The target was a DsrE family protein from Sulfoacidibacillus.

Target sequence: MGNTTNSKGKMGIMIVSKDEQRVKVALSLALHIQEAPEQDGVSHLEVYLFAEATDLIDHASDEIKQMISELISRGVMVGACKNLVDAYHVHEKAIALNLQVSGANATLGRWANEHYVTLSF

Starting minibinder sequence: QRKLSFRLFLYDDDDDEETFTITLPDSVSKELVKEVRKKMLEYQKKIQLALLKGVSVKEAKKEFLEFAERVEEEAKKQ

Co-folded model of the target and the binder:
Amino acid sequence: MGNTTNSKGKMGIMIVSKDEQRVKVALSLALHIQEAPEQDGVSHLEVYLFAEATDLIDHASDEIKQMISELISRGVMVGACKNLVDAYHVHEKAIALNLQVSGANATLGRWANEHYVTLSF
Amino acid sequence: QRKLSFRLFLYDDDDDEETFTITLPDSVSKELVKEVRKKMLEYQKKIQLALLKGVSVKEAKKEFLEFAERVEEEAKKQ
């Protein structure tokens, strides 16, 4: 087959707010991007919980947790900052949600070096 | 090729992140991809629980690598 590496762009969505309406918008956008028709899609999508959004690991509504679980089941990486997970004491809950607990510096470095388009909510 | 991966911080230093990857041909079925992704989530949890408990991740990583080799080899036969 003549299908070489996909040249479509990569996208990183950083969620920094714990405001549930803003978070729902960000997660809904992630789901729509993942579902997008071929001409509108991206080759890779990641979501990262950072700053005040770390609180969601403990306090998110069932609807928010279901949206996160759906993204993960579709193969979207949903990560969280190790230092903040430590500070919020939410390790077991992060693991239960299938979050990838990783370093923010490593995630942002990867996004920069691999030329992700980034959005923050 | 299609890469399935997860990334975990294995040490207290932010630059000690590790990527766990399985590479599959584009020809594999969607059902196989879903099953592999499901197993990868199991390994992701297993490794993260070991980190939380302060125990070695060596055995869980070895189990993942053995699984990855089996899956990649099986996928080549199709």

The structures and binding effects described here are plausible, but all were computed and none was measured.

The first variant, S5W/R7W/K45L, had much weaker predicted binding than the starting design. On the binder's first strand, S5 had grazed target M77 and Q100, while R7 had lain against M77 and R110 and made a backbone hydrogen bond to Q100. K45, on the first helix, had rested on target I95 and A96. The variant could not be placed reliably; perhaps two tryptophans crowded the strand.

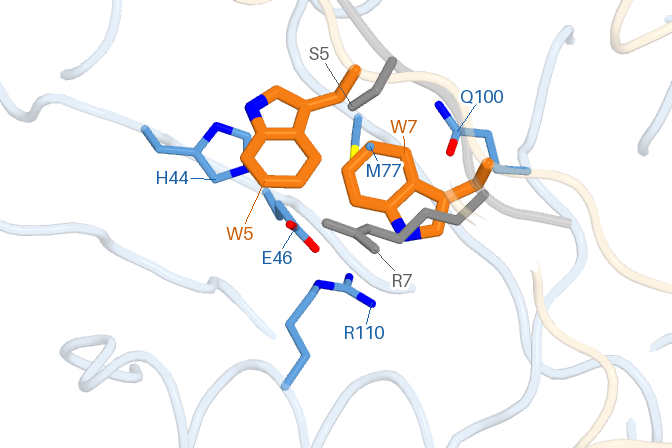
R7W and S5W overlaid on the earlier pose near target M77, Q100 and R110, with old side chains gray, new ones orange and target residues blue. In every panel, a dashed line is a polar contact in that particular model; some don't hold up in repeat predictions, and the text doesn't count them.

F6N/L8R/E17L was expected to reduce affinity sharply. Binder F6 and L8 had both touched target Q100, and E17, on the second strand, had formed a salt bridge with target R110. No dependable pose emerged. Leucine cannot form that bridge, and polar replacements for two hydrophobic strand residues may also have loosened the binder's fold.

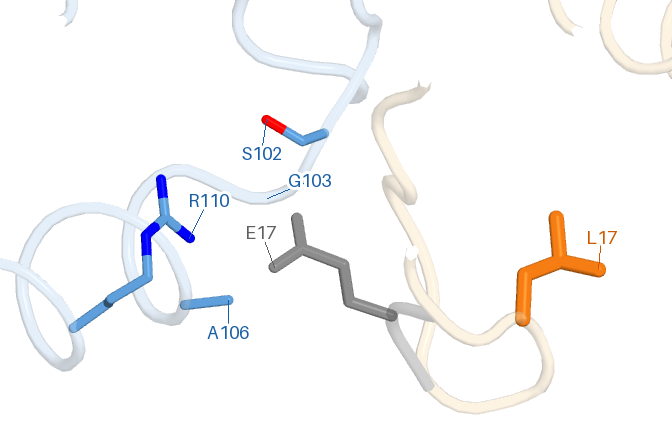
E17L overlaid on the earlier pose beside target S102, A106 and R110.

F6H/Q48Y/L52N was predicted to destabilize the complex greatly. Besides replacing F6, it removed the binder's Q48 amide, which had hydrogen-bonded to the backbone of target L99 and V101, and L52, which had covered target H91, E92 and I95. Tyrosine cannot reproduce the amide's bonding geometry, and asparagine offers little nonpolar surface, though the uncertain pose left the cause open.

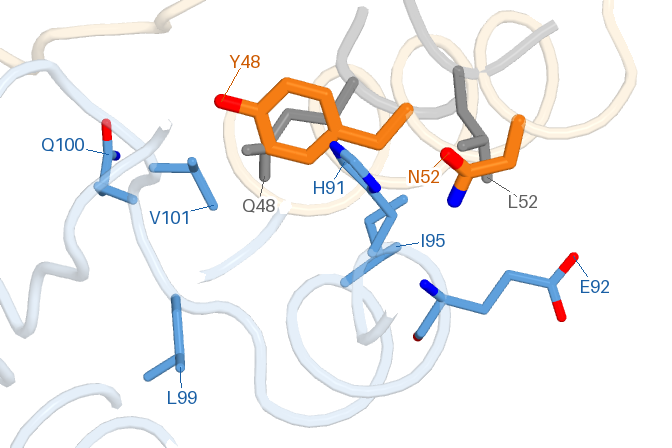
Q48Y and L52N with target H91, E92, I95, L99 and V101.

With K45R/E63Q, predicted binding was much stronger. Binder R45 retained the lysine's contacts with target I95 and A96 and added a hydrogen bond to N98. Arginine plausibly suited this spot because it combines a nonpolar stem with a broad hydrogen-bonding tip. Position 63, on the second helix, made no lasting target contact, but the two mutations were never separated.

The pose also shifted. Binder D15 gained a salt bridge with target K82, and R7 traded contact with R110 for closer contact with Q100. F6 left Q100, and F9 lost its backbone hydrogen bond to V101. This variant became the baseline.

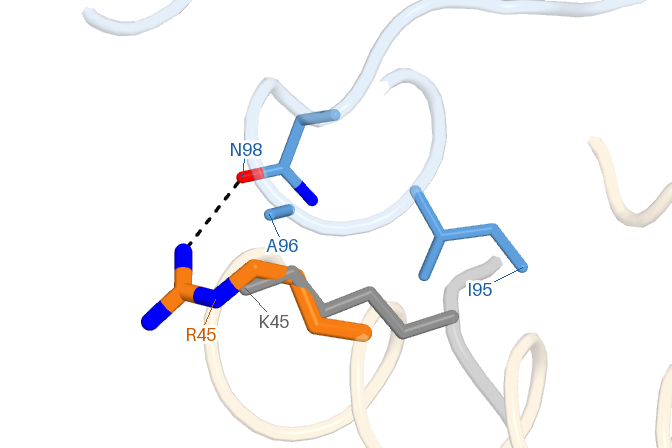
K45R beside target I95, A96 and N98.

Against this new baseline, R7W/Y11L/L41S was expected to lower affinity substantially. Binder R7 had contacted target M77 and Q100, loop residue Y11 had touched H91, and L41 on the first helix had leaned on I72 and N98. The variant's placement was unreliable. R7W had now appeared in two poor variants, but serine's small size at 41 was another possible cause.

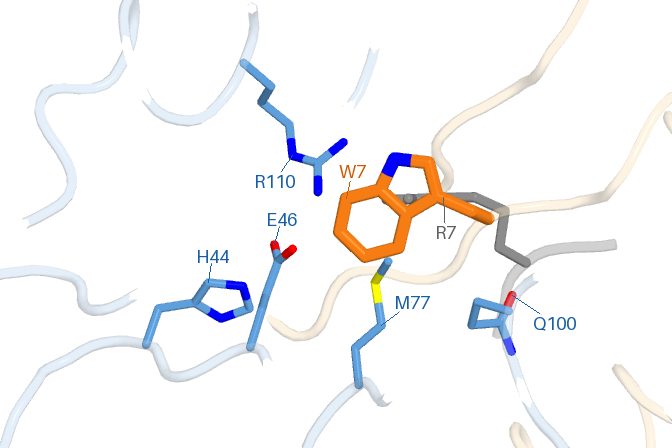
R7W near target M77, Q100 and R110.

Predicted binding fell steeply for L8I/R37P/L52K. Binder L8 had only brushed target Q100, whereas R37 had stretched along S73, R74 and G75, hydrogen-bonding to the S73 backbone. No convincing pose was found. Proline could have disrupted the first helix, and lysine at 52 put a charge where leucine had covered target H91 and I95.

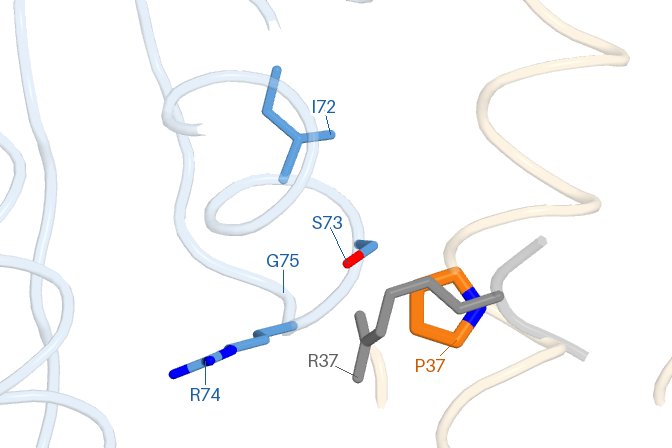
R37P overlaid on the earlier pose beside target S73, R74 and G75.

F9P/R45H/L49Y was predicted to destabilize the complex markedly. Binder P9 touched target S102 instead of K82. The shorter H45 kept I95 but lost A96 and the N98 hydrogen bond, and Y49 only skimmed E92 and I95, where leucine had sat against E92. The pose shifted, costing the R37 hydrogen bond and the D15 contact with target K82. Proline, lacking a backbone NH, may also have distorted the strand.

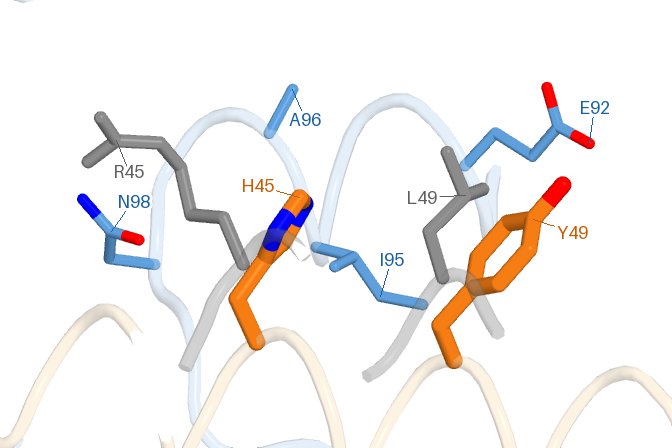
R45H and L49Y with target E92, I95, A96 and N98.

L8I/R37K, although chemically conservative, gave far weaker predicted binding and no trustworthy pose. Lysine kept the charge of binder R37 but lacked the flat guanidinium group, which may have suited the surface around target S73 to G75. However, L8I was shared with an earlier poor variant and could have been responsible despite the marginal target contact at 8.

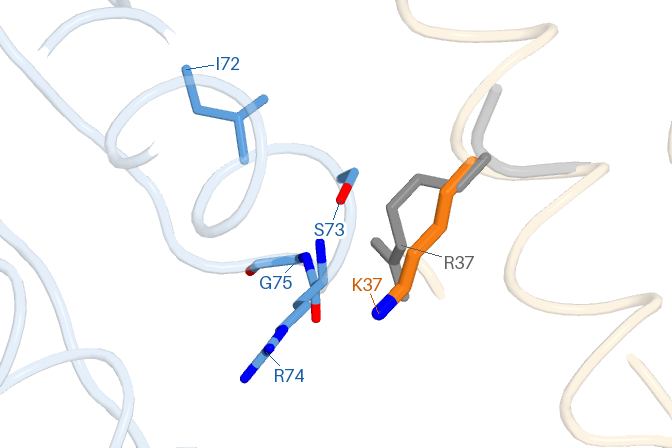
R37K overlaid on the earlier pose near target S73, R74 and G75.

A large loss of affinity was expected for F9V/R45A. Both mutations shortened interface side chains: binder F9 had reached target K82, and R45 had spanned I95, A96 and N98. The pose was unresolved, but alanine could supply neither arginine's reach nor its side-chain hydrogen bond.

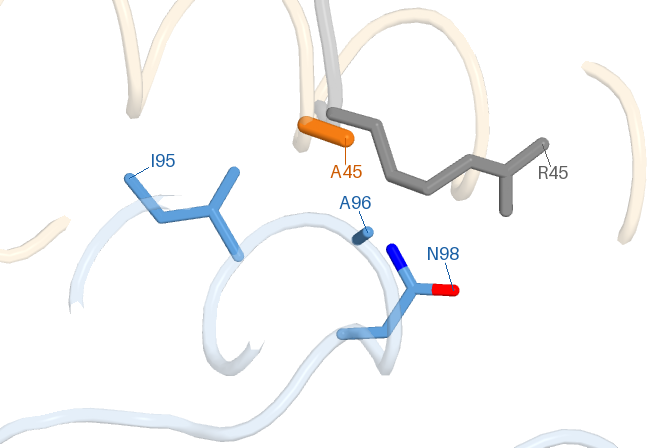
R45A facing target I95, A96 and N98.

E17L/R45T also made predicted binding much weaker. Binder L17 only grazed target Q100 to S102, where glutamate had contacted S102, and R7 lost side-chain contact with Q100. T45 still hydrogen-bonded to target N98 and added a bond to the I95 backbone, but no longer covered A96. Hydrogen bonds from position 45 were thus not enough here; arginine's larger surface may have mattered, as may the loss of E17.

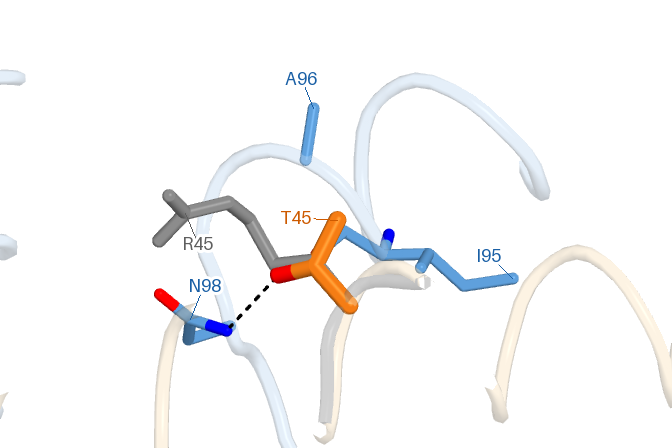
R45T beside target I95, A96 and N98.

F9L/D15E was predicted to destabilize the complex severely. Binder F9 and D15 had both contacted target K82, the aspartate through a salt bridge. Glutamate preserved the charge, but its extra methylene might have misplaced the carboxylate or altered the loop. Without a credible pose, this remained conjecture.

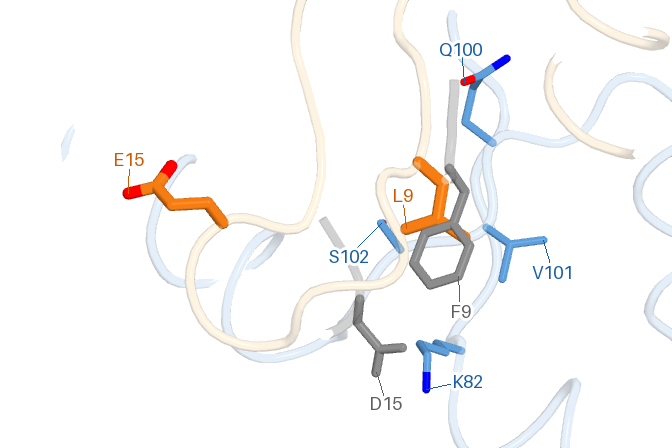
F9L and D15E around target K82, V101 and S102.

Q1N/F9L/L52Y was expected to enhance affinity. Binder L9 kept the contact with target K82 and added V101, while Y52 kept H91 and I95 and added E92. Leucine plausibly fitted beside the nonpolar valine, and tyrosine offered a broad face to the target helix. Position 1 stayed clear of the target. Elsewhere, binder Y11 gained contact with K82 and a hydrogen bond to H91, while E17 lost its close contact with S102 and R45 with I95.

No single mutation could be credited. Still, F9L was tolerated here, which cast suspicion on D15E in the preceding variant. All three mutations joined the baseline.

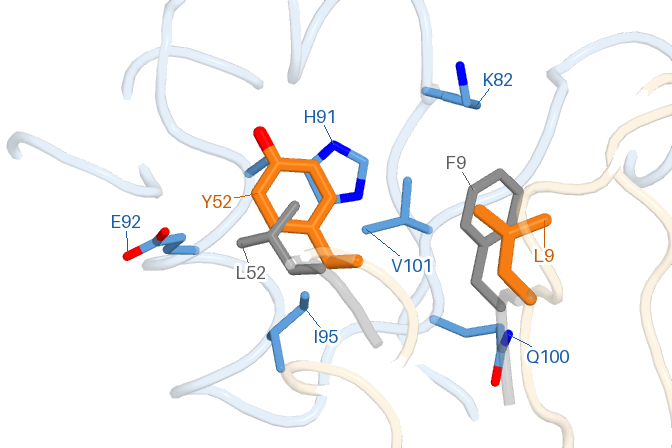
L52Y and F9L with target K82, H91, E92, I95 and V101.

For R37Q/L49F/Y52H, predicted binding was far weaker than for the updated baseline. The binder adopted a different pose, with Q37 against target I72 and N98 instead of S73 to G75. Neither F49 nor H52 held a lasting contact, whereas their predecessors had together covered target H91, E92 and I95. Changing both ends of the helix's binding face may have left too little to hold it in place.

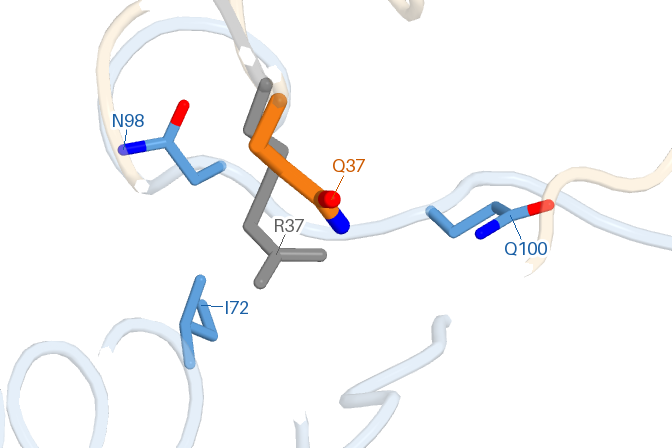
R37Q with target I72, N98 and Q100, the old binder overlaid on the new pose.

L41F/Q48N/L49F was expected to reduce affinity considerably. Binder F41 preserved the contacts with target I72 and N98. The shorter N48 left I95 and hydrogen-bonded to N98, while F49 kept I95 but lost E92. In the shifted pose, binder R7 gained a salt bridge with target E46, L9 left K82, and the backbone hydrogen bond to Q100 passed from R7 to L9. The new polar contacts apparently did not compensate for the rearrangement.

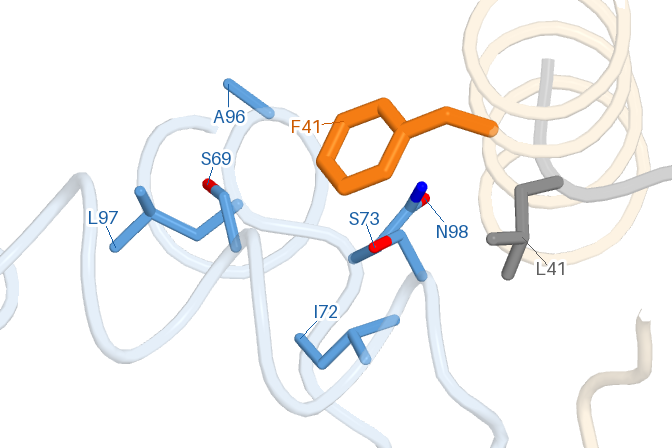
L41F beside target I72, S73 and N98.

R45S/Q48W was predicted to destabilize the complex strongly and could not be positioned with confidence. Serine was probably too short to replace binder R45 across target A96 and N98, and tryptophan may have been too bulky where Q48 had met I95.

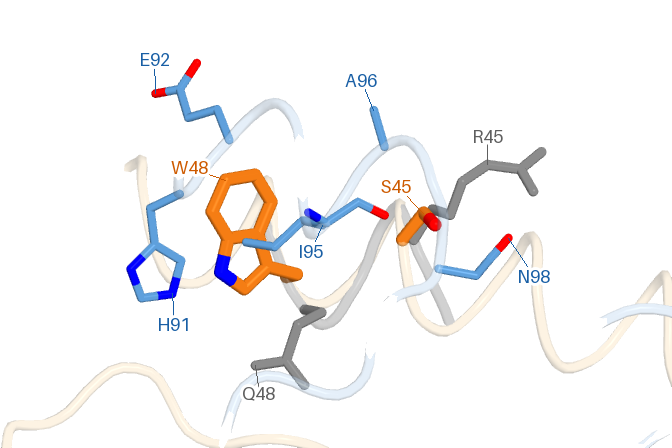
R45S and Q48W overlaid on the earlier pose near target I95, A96 and N98.

E17Q/R37S left predicted binding much weaker. Binder Q17 gained a hydrogen bond to the backbone of target V101, which glutamate had only brushed. S37 kept the bond to the S73 backbone but gave up arginine's broader contact with S73 to G75. That lost surface could explain the result, although removing the charge at 17 might have contributed.

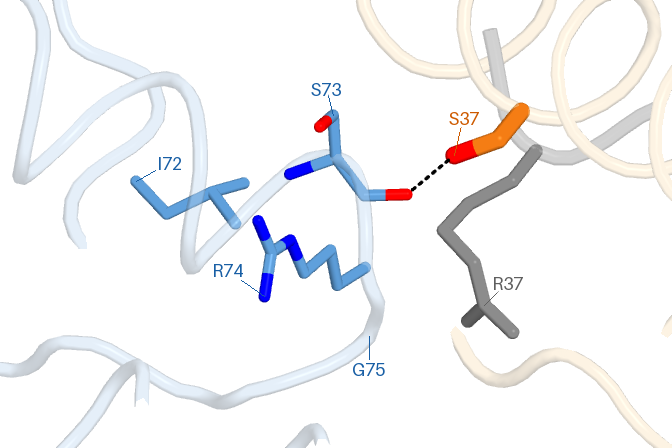
R37S beside target S73, R74 and G75.

The best design overall carried Q1N/F9L/K45R/L52Y/E63Q. Its interface was modelled with confidence, and its predicted binding was much stronger than that of the starting design.

Final sequence: NRKLSFRLLLYDDDDDEETFTITLPDSVSKELVKEVRKKMLEYQRKIQLALYKGVSVKEAKKQFLEFAERVEEEAKKQ

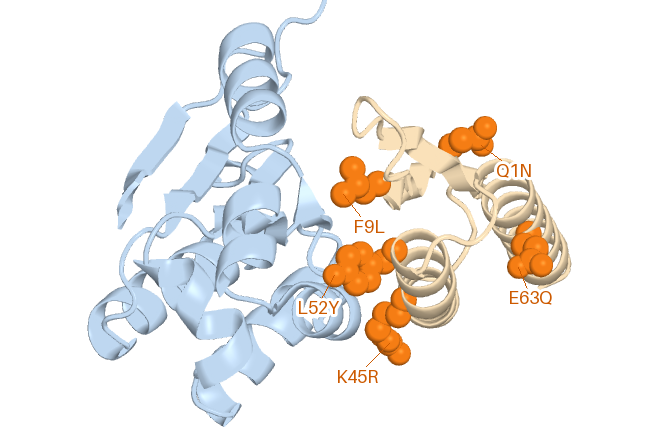
The final complex, with the target pale blue, the binder pale orange and side chains that differ from the start shown as orange spheres.

Taken together, the predictions favored a binder helix with long side chains lying across the target: arginine at 37 along S73 to G75, leucine at 41 against I72 and N98, and arginine at 45 over A96 and N98. Further along, they favored glutamine at 48, leucine at 49 and tyrosine at 52 around target I95, with binder K53 pairing with target E92. On the strand and loop, the preferred arrangement had R7 bonded through its backbone to target Q100, leucine at 9 against K82 and V101, tyrosine at 11 hydrogen-bonded to H91, and aspartate at 15 paired with K82.

The predictions disfavored variants with shorter side chains at binder positions 37 or 45, even when a hydrogen bond survived. They also disfavored aromatics at 7, 48 or 49, proline in the contacting strand or helix, and asparagine, lysine or histidine at 52. Because every variant combined mutations, these were preferences inferred from combinations, and none was established for a single position alone.